# Binding Yeast RPN8 with a Minibinder: Mutations and Their Predicted Effects

The target is RPN8, a regulatory subunit of the 26S proteasome from *Saccharomyces cerevisiae*.

Target sequence: GHMSLQHEKVTIAPLVLLSALDHYERTQTKENKRCVGVILGDANSSTIRVTNSFALPFEEDEKNSDVWFLDHNYIENMNEMCKKINAKEKLIGWYHSGPKLRASDLKINELFKKYTQNNPLLLIVDVKQQGVGLPTDAYVAIEQVKDDGTSTEKTFLHLPCTIEAEEAEEIGVEHLLRGSGGSGGSG

Starting binder sequence: QRRRRRDSEEMRRRARRYMEILARIMGVDDIDEEVYERVEEEFERFPDEEEALRFMIRVIREVRRER

The two are predicted to dock like this:
């Protein structure tokens, strides 16, 4: 039966990844600085749909991974604005530019639980890769019983993810493709 | 007059870059130069950047379908 919500995979709208890259490039000042943002979408089924995002101001200490700052007022204000624009898009998690999981991520992920209805999704977008695509990894936190059987610890579980374009009822753009060979008229 | 022309060229460069990135994200690497040029021209006509970017996604999707 349906005992608990189990997420099996993630689909990501292309604009989310473009926005993450754009955020990274606009805030890039040091080689090892990452950028952080919020992801919005629908996490109420086995497939998590990531459909939108907004960038976050984020500060962290390069030398001490336990020291980082997240602006809660900014998150709350932006989330309220997004709800007014599209009430169907919920805050479902966060992203950062990685390229890998960091020691601070579990604690930051716990903080995001106050904003999400489901277990938060973390997207890691490798924005430094040049070539085809942007390598993207998706994670959710799970609790595992330690080998001694007396305590639990949290770890990230990797979920498969794919890039999916939205299929909404859009005006066609085929005229741009057909007209690419045409001249302005006779002559 | 020079500033207007310079701003238009900057907008086209941004549009071109966005289109290239979106094509990479969506796995399309064979878009004709003429399509890029027409998208660049249309980019300036959108009232906001998000609508322009969603337009680019539609173009890229249609390119995939015609292949």
């Amino acid at each position: 039966g349906h005992m608990s919500l189990q997420h099996e995979k993630v689909t990501i709208a292309p604009l989310v990844l473009l926005s993450a890259l754009d955020h990274y490039e606009r805030t890039q000042t040091k080689e090892n600085k990452r950028c952080v943002g919020v992801i919005l979408g629908d996490a109420n089924s086995s497939t998590i749909r990531v459909t939108n995002s907004f960038a976050l101001p984020f500060e962290e200490d390069e030398k001490n991974s336990d020291v980082w700052f997240l602006d809660h007022n900014y998150i709350e204000n932006m989330n309220e604005m997004c709800k007014k624009i599209n009430a169907k898009e919920k805050l479902i998690g966060w992203y950062h530019s990685g390229p890998k999981l960091r020691a601070s991520d579990l604690k930051i992920n716990e903080l995001f639980k106050k904003y999400t209805q489901n277990n938060p999704l973390l997207l890691i977008v490798d924005v430094k890769q040049q070539g085809v695509g942007l390598p993207t990894d998706a994670y959710v936190a799970i609790e595992q019983v330690k080998d001694d059987g007396t305590s639990t610890e949290k770890t990230f579980l990797h979920l498969p993810c794919t890039i999916e374009a939205e299929e909404a009822e859009e005006i066609g753009v085929e005229h741009l493709l057909r007209g690419s060979g045409g001249s302005g008229g006779s002559g | 007059q020079r500033r207007r022309r310079r701003d238009s060229e900057e907008m086209r460069r941004r549009a071109r870059r966005y289109m290239e990135i979106l094509a990479r994200i969506m796995g399309v690497d064979d878009i004709d130069e003429e399509v890029y040029e027409r998208v660049e021209e249309e980019f300036e006509r959108f009232p906001d950047e998000e609508e322009a970017l969603r337009f680019m996604i539609r173009v890229i999707r249609e390119v995939r379908r015609e292949r």

Every structure and every outcome below comes from a structure prediction model; no binding was measured.

## Step 1: M to L at position 26

Computed M to L at position 26 vs. the template, here the starting design: positive for binding. Position 26 is on the binder's helix 1, where M26 rests against the target's P14. L26 keeps that contact, as expected when one nonpolar side chain replaces another of similar size. Further along, the binder's R61 gains a side-chain H-bond to the backbone of the target's E164, while the binder's R54 loses its salt bridge with the target's E166. These mixed changes don't clearly account for the gain. L26 is carried into the template.

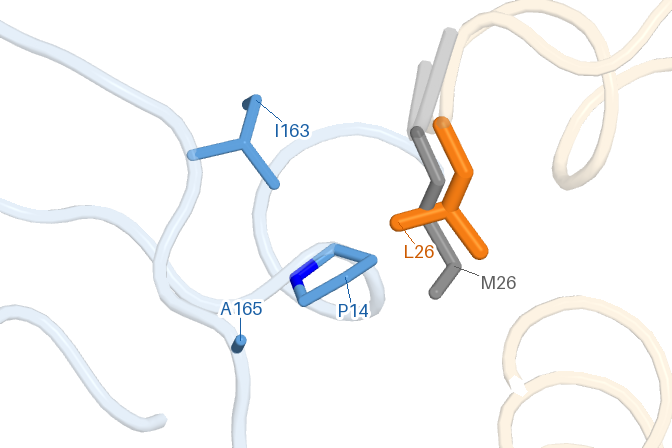
Close-up of M to L at position 26, with the old side chain gray, the new one orange, and the target's P14, I163 and A165 blue. These views use one predicted model apiece and draw its polar contacts as dashes; the description keeps to bonds found in a majority of the models.

## Step 2: R to W at position 58

For the R to W variant at position 58, predicted affinity for the target relative to the template falls. R58, on helix 3, lies against the target's V173. W58 touches more of the target, reaching A168, E169, G172 and L176. Meanwhile the binder's V35 loses the target's L177, and the binder's F55 loses both V173 and L176. Perhaps the large aromatic ring claims space at the expense of these smaller nonpolar contacts. R58 stays.

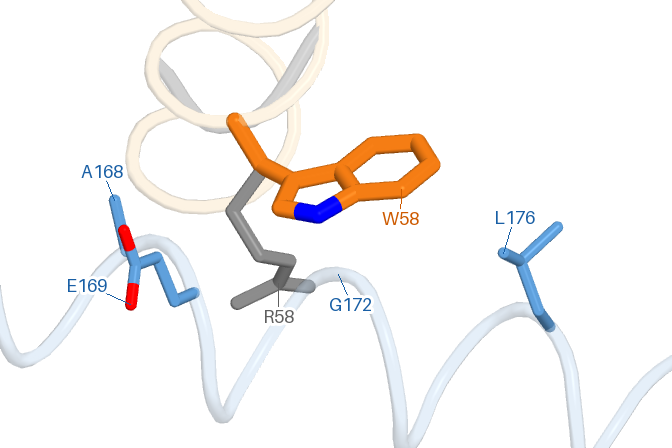
Close-up of R to W at position 58, the old binder laid onto the new pose, with the target's A168, E169, G172 and L176.

## Step 3: R to Q at position 54

If R at position 54 became Q, binding of this binder to the target would probably be about the same. Both side chains, on helix 3, rest against the target's L15. R54 had already lost its salt bridge with E166 in step 1, so its charge has no partner left to lose, which may be why the neutral Q costs so little. The binder's I25 does lose contact with the target's L134. The template keeps R54.

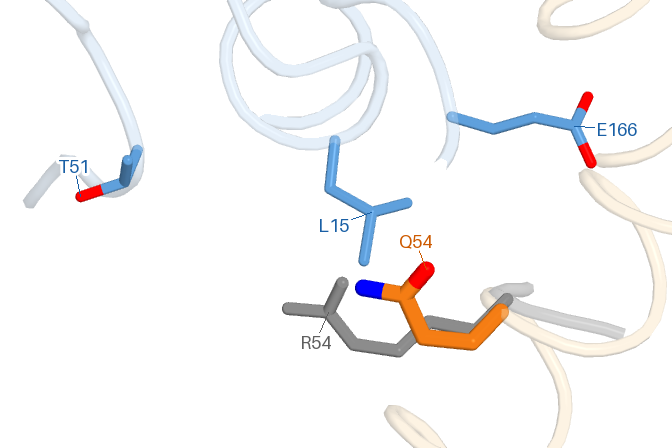
Close-up of R to Q at position 54, with the target's L15, T51 and E166.

## Step 4: V to Y at position 35

Computed V to Y at position 35 vs. the template: negative for binding. On helix 2, V35 sits against the target's L177. Y35 holds no lasting contact with the target, and three helix 3 neighbors each lose one: F55 with L176, V59 with V173, and E62 with E174. A likely reason is size: the small nonpolar V suits this spot better than a bulky ring carrying a hydroxyl. V35 stays.

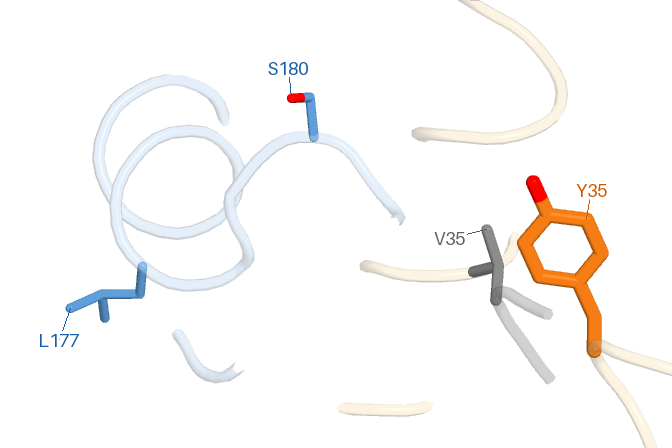
Close-up of V to Y at position 35, with the target's L177 and S180.

## Step 5: L to F at position 26, E to G at position 34, R to L at position 61

For the variant with F26, G34 and L61, predicted affinity for the target relative to the template falls sharply. F26 still touches the target's P14 and adds I163, but the neighboring I25 gives up P14. On helix 2, G34 loses E34's contact with the target's S180. On helix 3, L61 rests against A165 but, being nonpolar, cannot replace R61's H-bond to the backbone of E164. Any of the three mutations could carry the blame. None is kept.

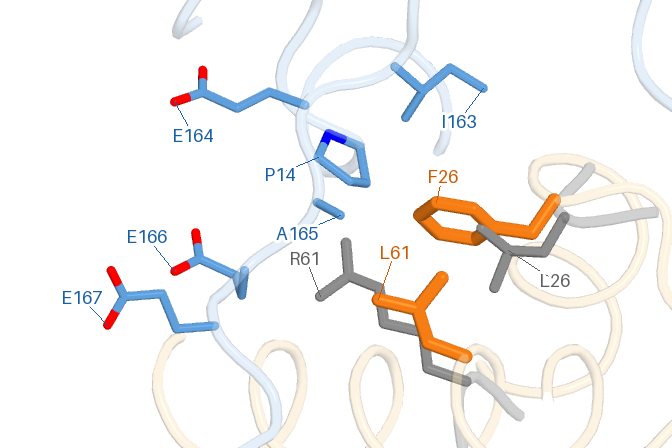
Close-up of R to L at position 61 and L to F at position 26, with the target's P14, I163, E164, A165, E166 and E167.

## Step 6: R to F at position 38

If R at position 38 became F, binding to the target would probably be much the same. R38, on helix 2, touches the target's S180; F38 turns to L176 instead, a reasonable partner for a nonpolar ring. The binder's R58 gains contact with E170, while V35 loses L177 and F55 loses V173. One reading is that these gains and losses roughly cancel. R38 remains in the template.

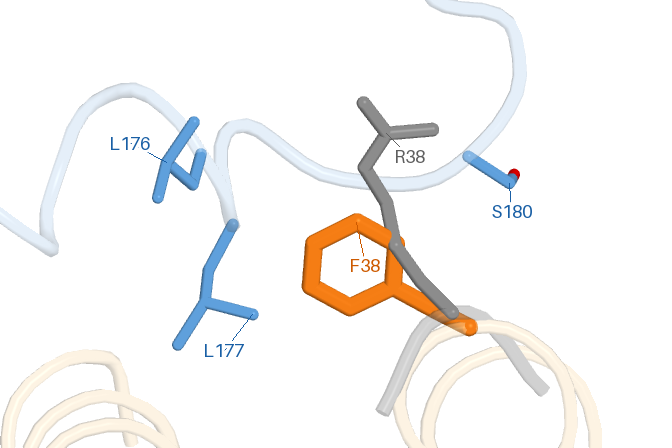
Close-up of R to F at position 38, with the target's L176, L177 and S180.

## Step 7: L to F at position 26, R to K at position 38, R to M at position 65

Computed F26, K38 and M65 together vs. the template: strongly negative for binding. K38 looks well placed, touching the target's L176 and making a side-chain H-bond to its backbone. Position 65, on helix 3, has no lasting target contact before or after. F26 again reaches I163 while I25 again loses P14, as in step 5. The binder's L53 also loses L18, and R61 loses its H-bond to the backbone of E164. The larger ring at position 26 is a suspect, but it has not been tested alone. All three mutations are dropped.

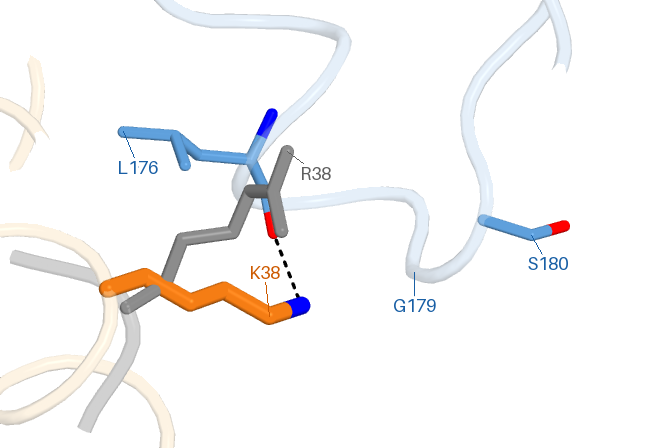
Close-up of R to K at position 38, with the target's L176, G179 and S180.

## Step 8: R to L at position 24

For the R to L variant at position 24, predicted affinity for the target relative to the template drops steeply. R24, on helix 1, makes only slight contact with the target's L21 and the stretch from Q129 to L134. The model cannot settle on a position for L24, so there are no new contacts to read. L gives up both the charge and the H-bonding ability of R, which may matter here, but the contacts cannot confirm it. R24 stays.

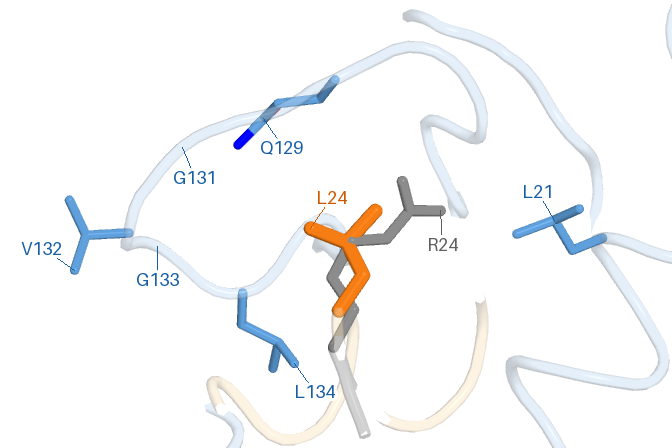
Close-up of R to L at position 24, with the target's L21, Q129, G131, V132, G133 and L134.

## Step 9: R to F at position 6, I to T at position 21

If R became F at position 6 and I became T at position 21, binding to the target would probably be improved. Position 6 lies in the loop before helix 1 and has no lasting target contact with either residue. On helix 1, T21 touches the target's L18 and L21, just as I21 did. The listed contacts therefore leave the gain unexplained, and the two mutations cannot be separated. Both join the template.

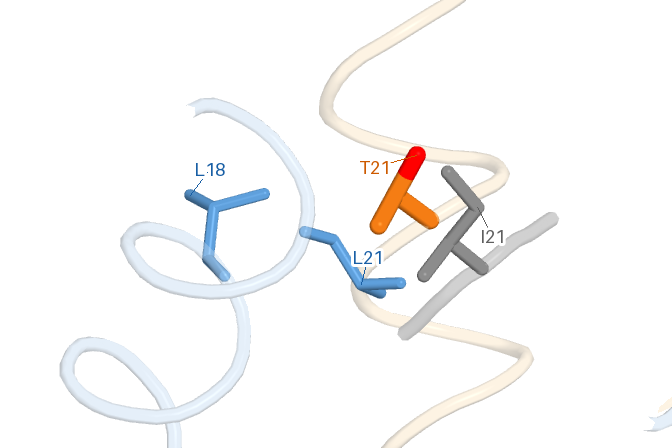
Close-up of I to T at position 21, with the target's L18 and L21.

## Step 10: M to V at position 56, E to A at position 62

Computed V56 and A62 together vs. the template: positive for binding. Both positions are on helix 3. M56 has no lasting target contact, whereas V56 meets L18. E62 touches V173, E174 and L177, with its negative charge close to that of E174; A62 touches E170 and L177. Removing that repulsion plausibly helps. The whole pose also shifts: the binder's R3 and R4 now reach the target's R26, while R24 loses side-chain H-bonds to the backbones of V127 and Q129. The credit stays shared, and both mutations are kept.

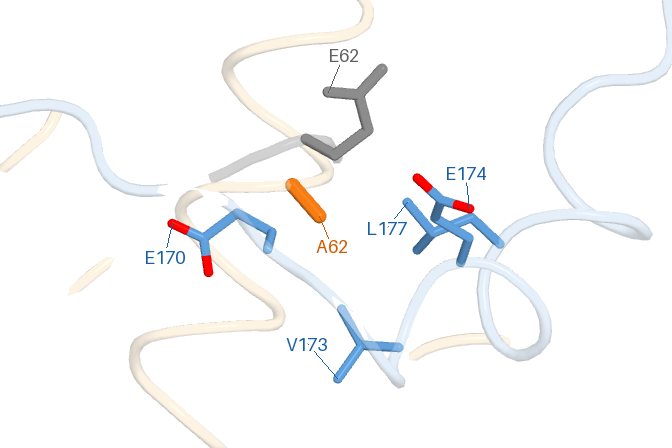
Close-up of E to A at position 62, with the target's E170, V173, E174 and L177.

## Step 11: R to E at position 14, L to V at position 22

For the variant with E14 and V22, predicted affinity for the target relative to the template falls. Both positions are on helix 1. R14 forms a salt bridge with the target's E25; E14 pairs with R26 instead, but sits close to the like-charged D22. The smaller V22 keeps L22's contact with L18 and loses P14. The pose shifts again, and R3 and R4 lose R26. Reversed charge and lost nonpolar surface are both possible causes. The template keeps R14 and L22.

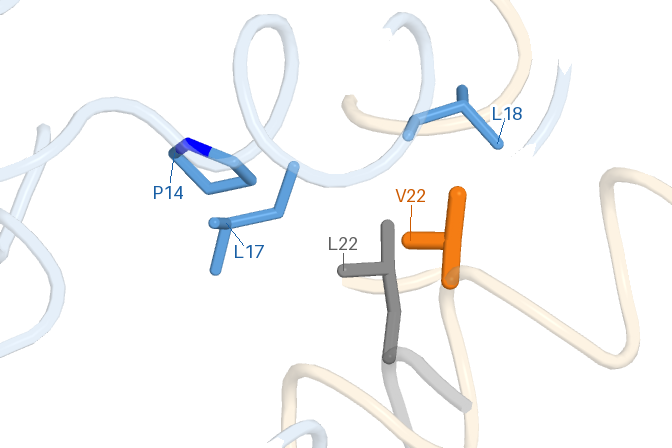
Close-up of L to V at position 22, with the target's P14, L17 and L18.

## Step 12: E to A at position 34, E to K at position 50, E to R at position 66

If A34, K50 and R66 were introduced together, binding to the target would probably be improved. E34 only grazes the target's G179, and A34 makes no lasting contact. On helix 3, K50 keeps E50's contact with L15 and adds side-chain H-bonds to N52 and to the backbone of S53. R66 keeps E66's contact with L177 and adds a side-chain H-bond to its backbone. The binder's R65 loses a salt bridge with E170. The new H-bonds from K50 and R66 may explain the gain, though no mutation is isolated. All three enter the template.

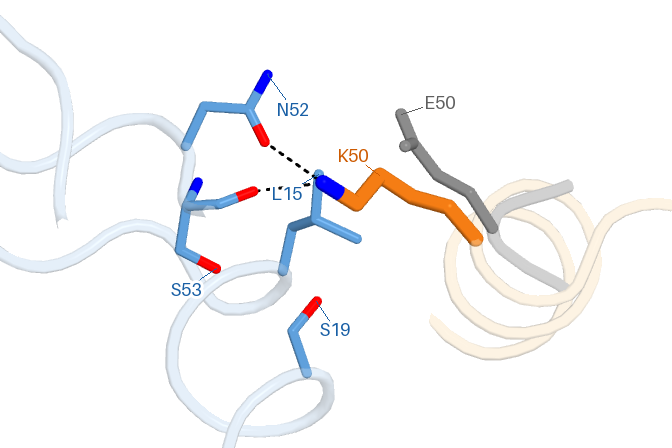
Close-up of E to K at position 50, with the target's L15, S19, N52 and S53.

## Step 13: D to Y at position 32, R to M at position 38, A to Y at position 62

Computed Y32, M38 and Y62 together vs. the template: strongly negative for binding. D32, in the loop before helix 2, touches the target's S180; Y32 does not. R38 now makes side-chain H-bonds to the backbones of L176 and R178, which the nonpolar M38 cannot replace, though it does rest against L177. Y62 touches V173, E174 and L177, more than the small A62 does. Elsewhere, T21 loses its H-bond to Q129. The lost H-bonds may contribute, but the three mutations remain entangled. None is kept.

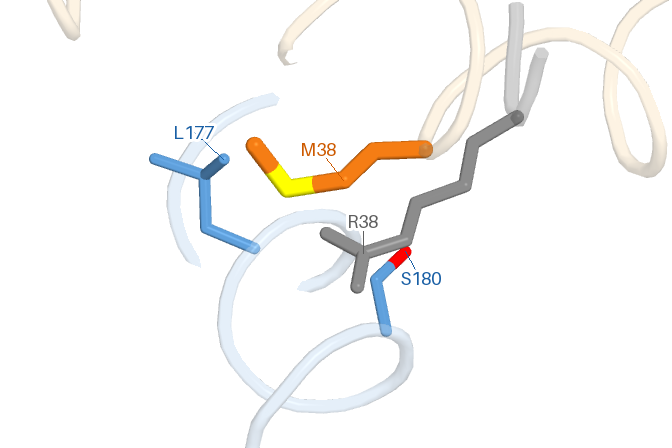
Close-up of R to M at position 38, the old binder laid onto the new pose, with the target's L177 and S180.

## Step 14: Q to H at position 1, R to V at position 2, E to Q at position 49

For the variant with H1, V2 and Q49, predicted affinity for the target relative to the template stays about level. At the binder's start, Q1 bonds through its side chain to the backbone of F58 and through its own backbone to E59; H1 only touches P57. Position 2 has slight contact with R26 and T27 either way. On helix 3, E49 has a salt bridge with R26 but sits near the like-charged D22, while the neutral Q49 H-bonds to both. That exchange may roughly balance. The template is unchanged.

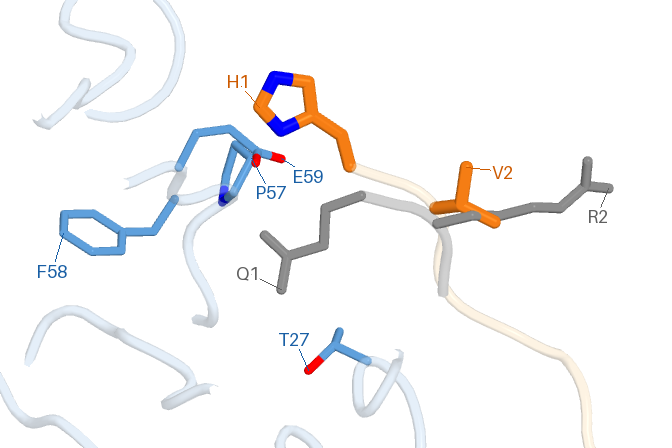
Close-up of Q to H at position 1 and R to V at position 2, with the target's T27, P57, F58 and E59.

## Step 15: R to K at position 3, R to D at position 14, R to L at position 54

If K3, D14 and L54 were introduced together, binding to the target would probably be badly compromised. In the template, R3 lies against the target's R26 despite their like charges, R14 has its salt bridge with E25, and R54 rests against L15. The model gives none of the three new side chains a dependable position, so the contacts cannot say which matters most. D14 would put a negative charge where R14 meets the negative E25, a plausible part of the loss. All three are dropped.

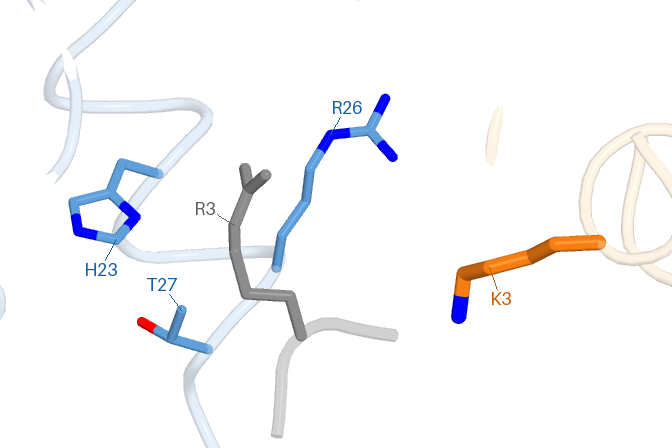
Close-up of R to K at position 3, the variant laid onto the earlier design's pose, with the target's H23, R26 and T27.

## Step 16: R to Y at position 24, K to D at position 50

Computed Y24 and D50 together vs. the template: negative for binding. Y24 rests against the target's V132 and G133, where R24 only grazes Q129. D50 barely reaches L15 and loses K50's H-bonds to N52 and the backbone of S53, perhaps because its side chain is shorter. T21 also loses Q129, and L22 loses L18. The two mutations are not separated, and neither is kept.

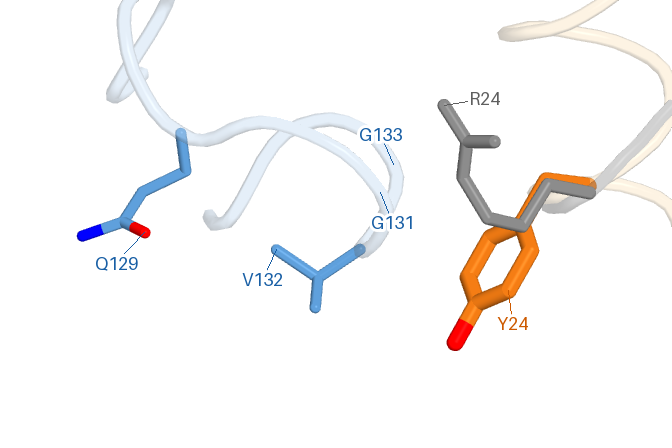
Close-up of R to Y at position 24, with the target's Q129, G131, V132 and G133.

## The best design

The template from step 12 is the overall best, and its predicted binding is far better than the starting design's. It carries F6, T21, L26, A34, K50, V56, A62 and R66.

Final binder sequence: QRRRRFDSEEMRRRARRYMETLARILGVDDIDEAVYERVEEEFERFPDEKEALRFVIRVIRAVRRRR

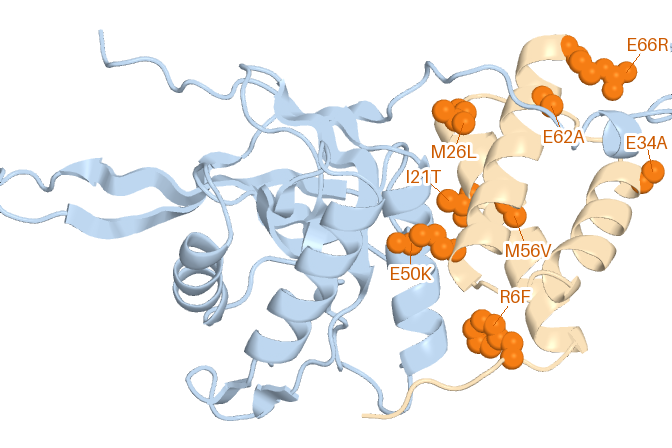
The whole final complex, with the target pale blue, the binder pale orange, and the side chains that differ from the start shown as orange spheres.

## What this target wants from a binder

The predictions favor a nonpolar core facing the target's helices. On the binder, L22, I25, L26, L53, V56 and I57 meet P14, L15, L18, L134 and I163, while V35, F55, V59 and V63 meet V173, L176 and L177. Moderate size seems to suit this core. L26 is favored over M on its own evidence, and V35 over Y. F26 appears only in two strongly negative combinations, so the doubt about it is reasonable but unproven.

Around the core, the predictions favor long polar or positive side chains. R14 pairs with E25, R61 with E167, and R65 with E169. K50 reaches N52 and S53, and R38 and R66 bond to the target's backbone. Replacing R24 with L is strongly unfavorable by itself, even though its contacts look slight. Position 38 is less strict, since F there is nearly neutral.

Some things look best avoided: a large ring at position 35 or 58, and negative charge near D22, E25 or E174, although the evidence on charge comes only from combined mutations. Positions 1, 2 and 49 tolerate change together, and position 54 accepts Q. Finally, more contact does not guarantee better predicted binding: W58 touches more of the target than R58 and still fares worse.